# Fitting an antibody to the loops of a 2Fe-2S ferredoxin

How can an antibody grip a surface made of loops, where oily side chains, opposite charges and exposed backbone lie close together? This site on a 2Fe-2S ferredoxin from Cytophagales poses that problem. All structures and binding effects here are computed, and none is measured.

Target: MPKITIKNLNNQEVDLYDPNKSVLQHLGEAYIDWMQACGGKGRCTTCAMVVHNGTQYLNVLTAAEEKFKNLGRLNSNQRLACQCVASGDIVISTPEKYQLPHVNYSDN

Starting Fv: VH: QVQLKESGPGLVAPSQSLSITCTVSGLSLTRIDVNWVRQPPGKGLEWLGMIFRNDKIAYNSTLKSRLSISKDNSKSQIFLKMNSLQTIDDARYYCVRGENVNRGFAYWGQGTLVTVSA VL: QAVVTQESALTTSPGETVTLTCRSSTGAIEETHLMNWVQEKPDHLFTGLIGATESRIPGVPARFSGSLIGDKAALTITGAQTEDEAIYFCALGDKNLHVFGGGTKLTVL

Numbering is sequential along each chain. Binder residues are marked VH or VL, and all others belong to the target. Each candidate is compared with the parent sequence, the best design so far.

## VH K56->G

Problem: VH K56 lies against H102 and hydrogen-bonds to its backbone and to N104. What is the expected effect of glycine?

Solution: Probably much weaker binding, with no reliable pose. Glycine has no side chain to make these contacts, which likely explains the loss.

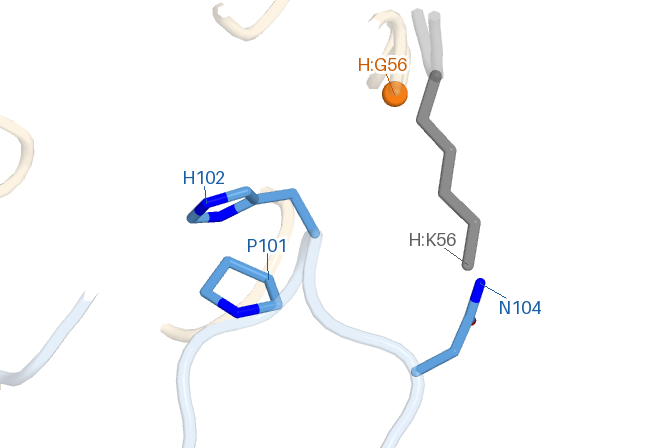
VH K56->G near P101, H102 and N104, with the old side chain gray, the new one orange and target residues blue. Only one of the repeated predictions is pictured each time, with dashes for its possible hydrogen bonds; the text goes by what most predictions agree on, which may be fewer bonds.

## VH F52->L

Problem: VH F52 rests against H102. Does leucine make the binder less sticky?

Solution: Yes, far less by prediction, and the pose is uncertain. A flat aromatic ring may suit histidine better than a branched chain does.

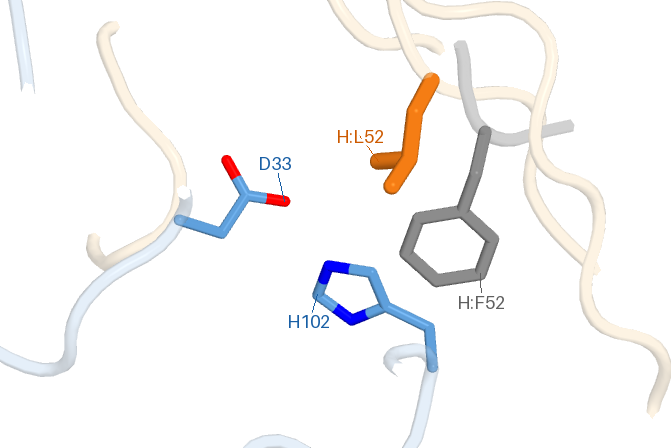
VH F52->L near D33 and H102.

## VH R53->N/VL L34->Y/VL N96->S

Problem: VH R53 forms a salt bridge with D33, and VL L34 touches M35 and A37. VL N96 contacts P101 and hydrogen-bonds to H102. Does this candidate improve on the parent sequence?

Solution: No, predicted binding declines sharply, and no dependable pose emerges. Lost charge, added bulk or shorter reach could each be responsible.

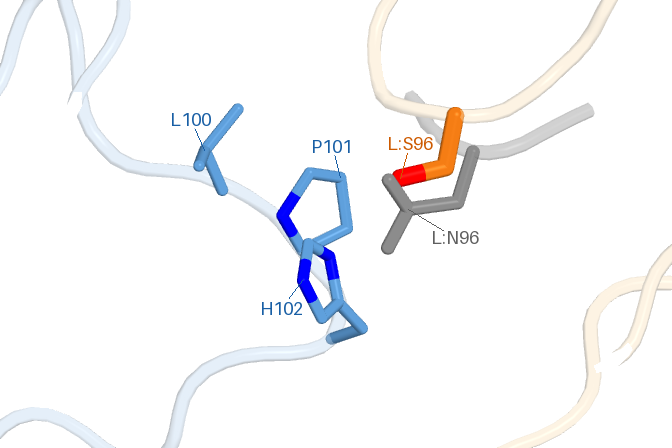
VL N96->S near L100, P101 and H102.

## VL E31->I

Problem: VL E31 touches C44 and pairs its charge with R73. Does isoleucine enhance binding?

Solution: No, predicted binding is essentially unaltered. Isoleucine settles against A37 and T46, perhaps offsetting the lost salt bridge. The parent sequence stays.

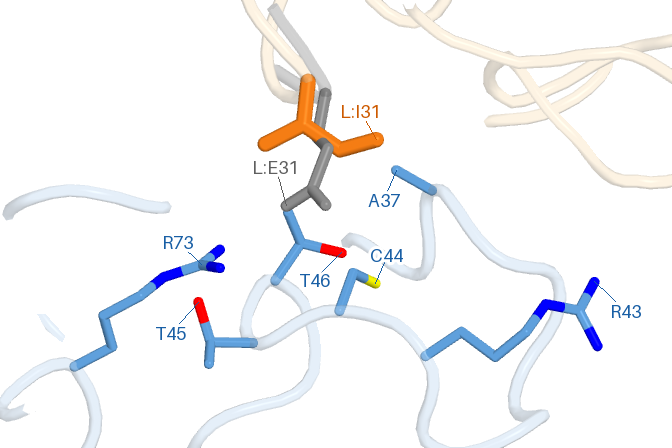
VL E31->I near A37, C44, T46 and R73.

## VH F52->L/VL N96->S

Problem: VH F52 and VL N96 both contact H102. True or false: these swaps together weaken binding.

Solution: True, the prediction is plainly weaker, without a trustworthy pose. The drop is smaller than with VH F52->L alone, so serine cannot be singled out as harmful.

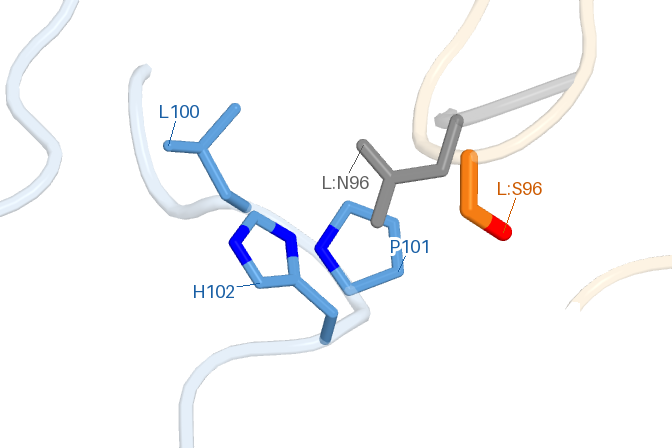
VL N96->S near L100, P101 and H102, with the variant laid onto the earlier design's pose.

## VH R31->Y/VL T32->I/VL S55->I

Problem: VH R31 leans on Y31, VL T32 meets M35 and Y98, and VL S55 grazes G39. Does binding go down after these swaps?

Solution: Yes, computed binding falls steeply, and the binder's placement is unclear. All three side chains become more hydrophobic, but the cause is unresolved.

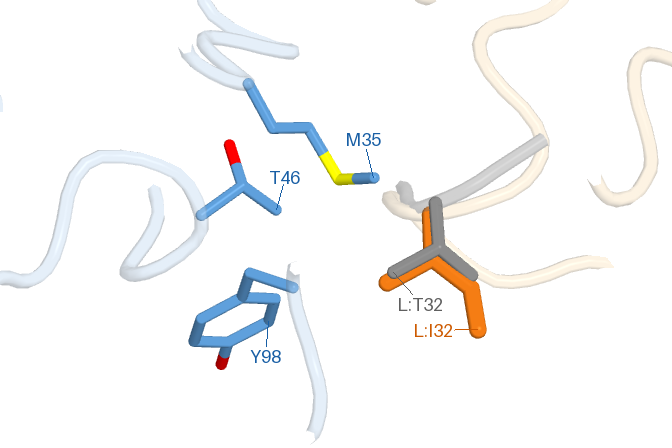
VL T32->I near M35, T46 and Y98.

## VL T32->V/VL E54->D

Problem: VL T32 sits against M35 and Y98, while VL E54 touches C38 and forms a salt bridge with R43. What outcome is expected?

Solution: Probably greatly diminished binding, with no convincing pose. Valine lacks threonine's hydroxyl, and aspartate may fall short of R43. Either could matter.

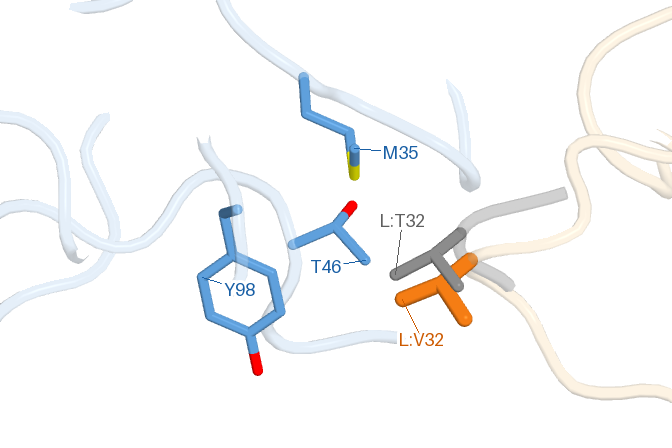
VL T32->V near M35, T46 and Y98.

## VH N54->Y/VL E31->D/VL T53->I

Problem: VH N54 hydrogen-bonds to the H102 backbone, VL E31 contacts C44 and R73, and VL T53 brushes A37. Is this candidate less sticky?

Solution: No, it is predicted to be about equally sticky, so the parent sequence stays. VH Y54 turns to Y31 and hydrogen-bonds to D33. VL D31 keeps the R73 salt bridge and touches T46, while VL I53 makes no lasting contact. Elsewhere, VL S55 gains a bond to the C38 backbone, but VH K56 loses N104, VH R31 loses Y31 and VL N96 loses P101. Gains and losses seem to cancel.

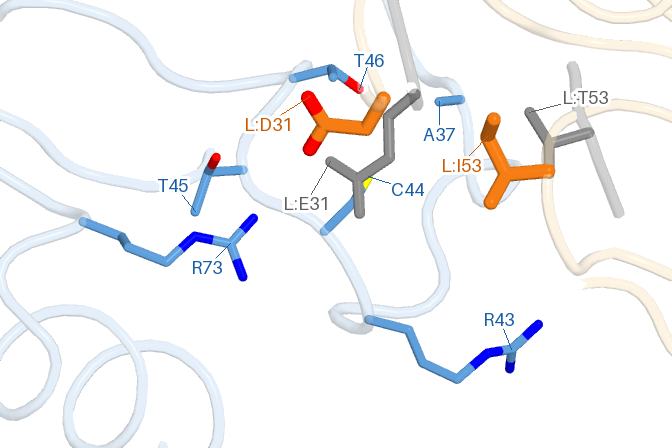
VL E31->D/VL T53->I near A37, C44, T46 and R73.

## VH F52->R

Problem: The VH F52 ring lies on H102. Does arginine improve binding over the parent sequence?

Solution: No, modelled binding declines greatly, and the pose is unreliable. Like leucine, arginine appears to be a poor substitute for the ring.

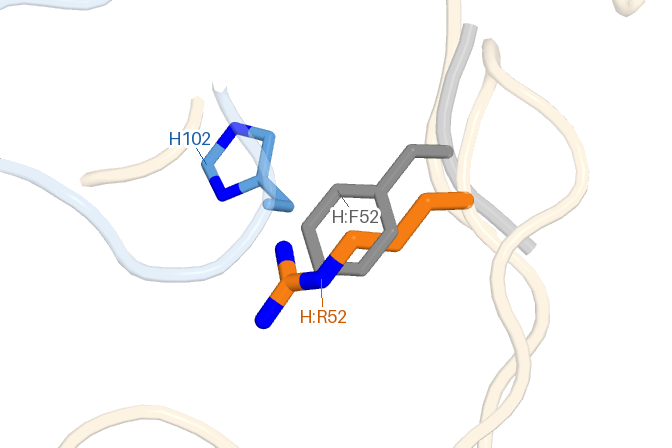
VH F52->R near H102.

## VH G104->R/VL N96->D

Problem: VH G104 has no stable target contact. VL N96 touches P101 and H102 and hydrogen-bonds to the latter. Does this pair enhance binding?

Solution: Yes, predicted binding improves greatly, and this becomes the parent sequence. VL D96 keeps those contacts and adds a hydrogen bond to the H102 backbone, while VH R104 skims L100 and H102. A carboxylate plausibly accepts bonds from both histidine's ring and its backbone NH, though the swaps share the credit.

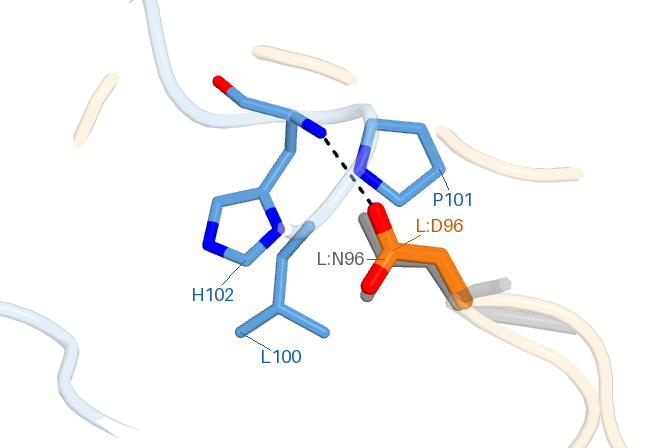
VL N96->D near L100, P101 and H102.

## VH R104->P

Problem: VH R104 only brushes L100 and H102. True or false: proline weakens binding.

Solution: True, the prediction is plainly weaker. Proline makes no lasting target contact, so arginine may contribute more than its light touch suggests.

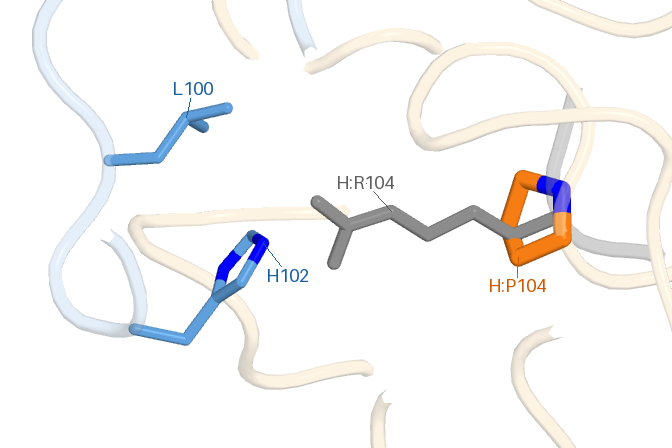
VH R104->P near L100 and H102.

## VL S55->T/VL D94->H/VL L97->V

Problem: VL S55 grazes G39, while VL D94 and VL L97 have no regular target contact. Does binding go down?

Solution: No, computed binding plainly rises, and all three swaps enter the parent sequence. VL T55 hydrogen-bonds to the G39 backbone, and VL E31 gains contact with A37. The new bond may help, but indirect effects from the other two swaps, still out of contact, remain possible.

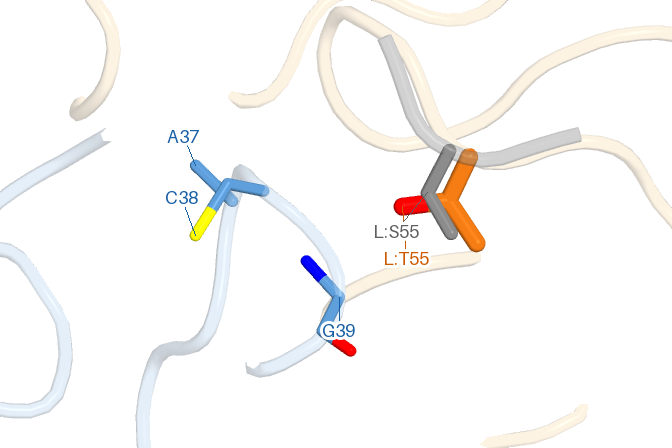
VL S55->T near A37, C38 and G39.

## VH N54->V/VL L34->P

Problem: VH N54 bonds to the H102 backbone, and VL L34 rests on A37. What outcome is expected?

Solution: Probably much weaker binding. Valine just skims H102, and proline loses contact. VL E31 gains a hydrogen bond to T45 but leaves A37, while VH N102 loses M35 and its bond to the W34 backbone. Proline may distort its loop, although the swaps are not tested separately.

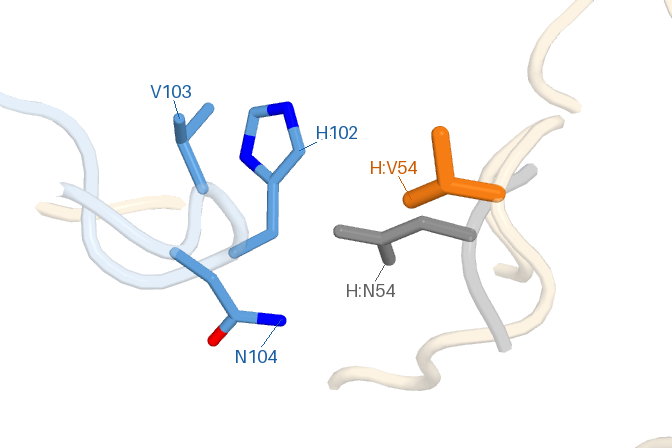
VH N54->V near H102, V103 and N104.

## VH F52->N/VL E54->K

Problem: VH F52 contacts H102, and VL E54 touches C38 and pairs with R43. Does this candidate become less sticky?

Solution: Yes, far less by prediction, with no credible pose. The ring is gone and lysine may repel R43, so either swap could suffice.

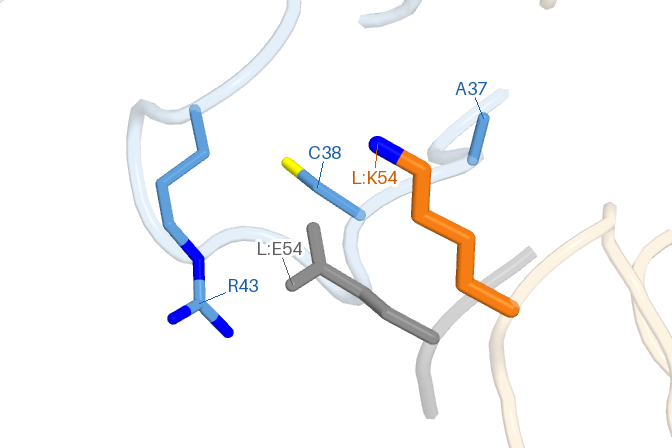
VL E54->K near A37, C38 and R43.

## VL T55->N

Problem: VL T55 hydrogen-bonds to the G39 backbone. Does asparagine improve on the parent sequence?

Solution: Yes, predicted binding plainly improves, and the swap is kept. VL N55 bonds instead to the backbone of Q36 and A37, likely because an amide can both donate and accept hydrogen bonds. New backbone bonds join VL E54 to A37 and VH V101 to D33, and VL E31 reaches T46. VL L34 and VL A52 let go of A37.

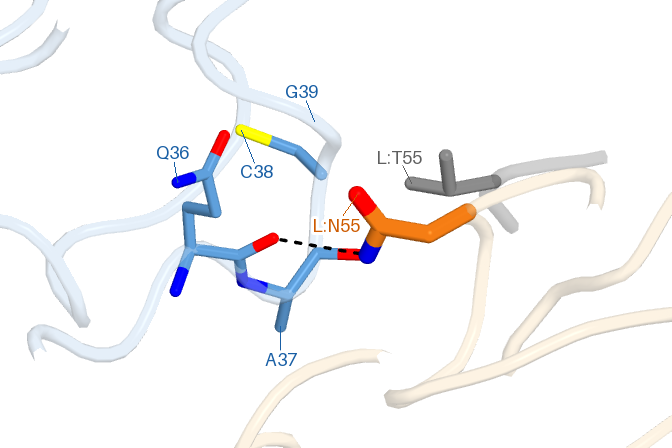
VL T55->N near Q36, A37, C38 and G39.

## VH R104->S

Problem: VH R104 lightly touches L100 and H102. Does serine enhance binding?

Solution: No, it plainly reduces modelled binding. Serine has no lasting contact, and the recent gains at D33, T46 and the A37 bond to VL E54 disappear. Since proline also falls short, arginine's length or charge may steady the interface.

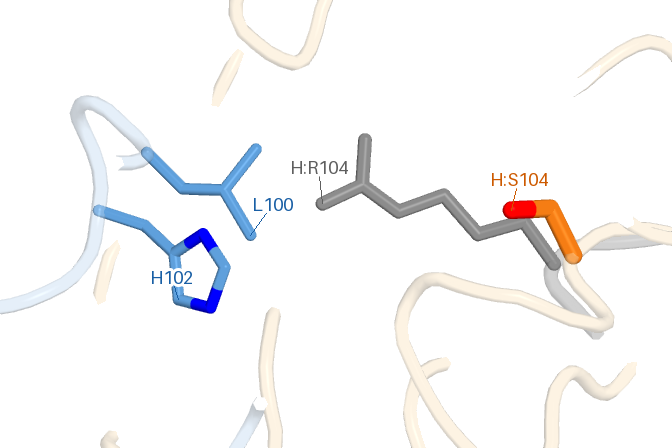
VH R104->S near L100 and H102.

## VH R104->P/VL D96->G

Problem: VH R104 skims L100 and H102. VL D96 lies against L100, P101 and H102, bonding to the histidine's ring and backbone. True or false: these swaps weaken binding.

Solution: True, predicted binding is far weaker. Proline loses contact, and glycine merely grazes P101. VL L34 and VL A52 regain A37, but VL N55 loses its bond there, VL E31 leaves T46 and VL K95 leaves P101. The drop exceeds that of proline alone in an earlier parent sequence, suggesting that aspartate matters too.

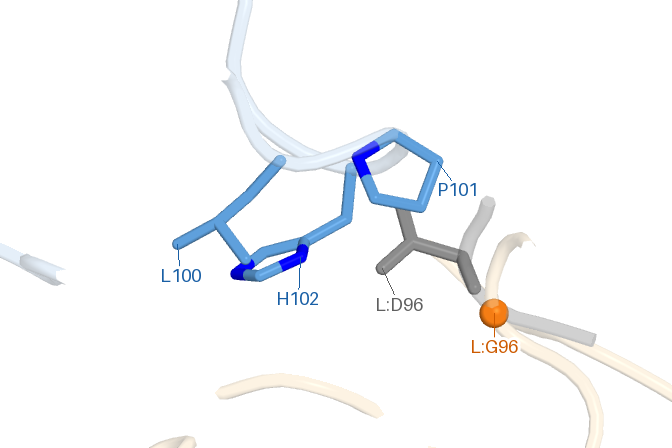
VL D96->G near L100, P101 and H102.

## What this target asks of a binder

The best design carries VH G104->R/VL S55->N/VL D94->H/VL N96->D/VL L97->V. It is predicted to bind far better than the start, with a confidently modelled interface.

Final Fv: VH: QVQLKESGPGLVAPSQSLSITCTVSGLSLTRIDVNWVRQPPGKGLEWLGMIFRNDKIAYNSTLKSRLSISKDNSKSQIFLKMNSLQTIDDARYYCVRGENVNRRFAYWGQGTLVTVSA VL: QAVVTQESALTTSPGETVTLTCRSSTGAIEETHLMNWVQEKPDHLFTGLIGATENRIPGVPARFSGSLIGDKAALTITGAQTEDEAIYFCALGHKDVHVFGGGTKLTVL

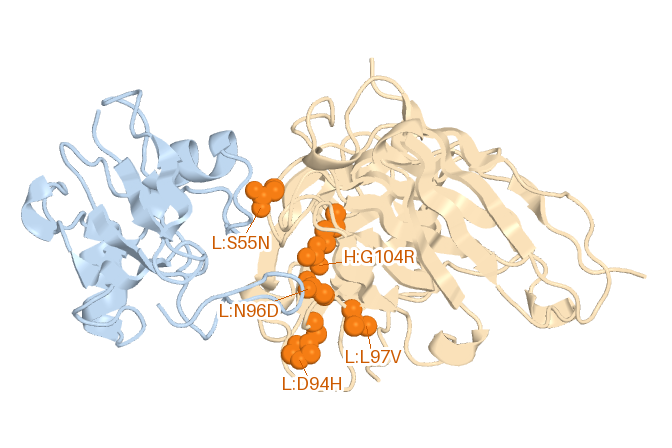
The final complex, with the target pale blue, the binder pale orange and side chains that differ from the start as orange spheres.

The predictions favor surrounding H102 with an aromatic ring at VH 52, a long lysine at VH 56 that also reaches N104, and an aspartate at VL 96. Arginine at VH 104 supports this region, although its slight contacts do not fully explain why.

Along the loop from D33 to G39, they favor partners for the exposed backbone, especially asparagine at VL 55. VH V101 and VH N102 also bond here, but are never varied. Glutamate at VL 54 complements R43, though it is only swapped alongside other residues. VL 31 is more forgiving, as isoleucine can stand in for the salt bridge to R73.

The predictions argue against removing the VH 52 ring or shortening VH 56 or VH 104. Combinations that alter VL T32, VL L34 or VL E54 also fare poorly, so those swaps deserve caution even though their individual effects are unknown.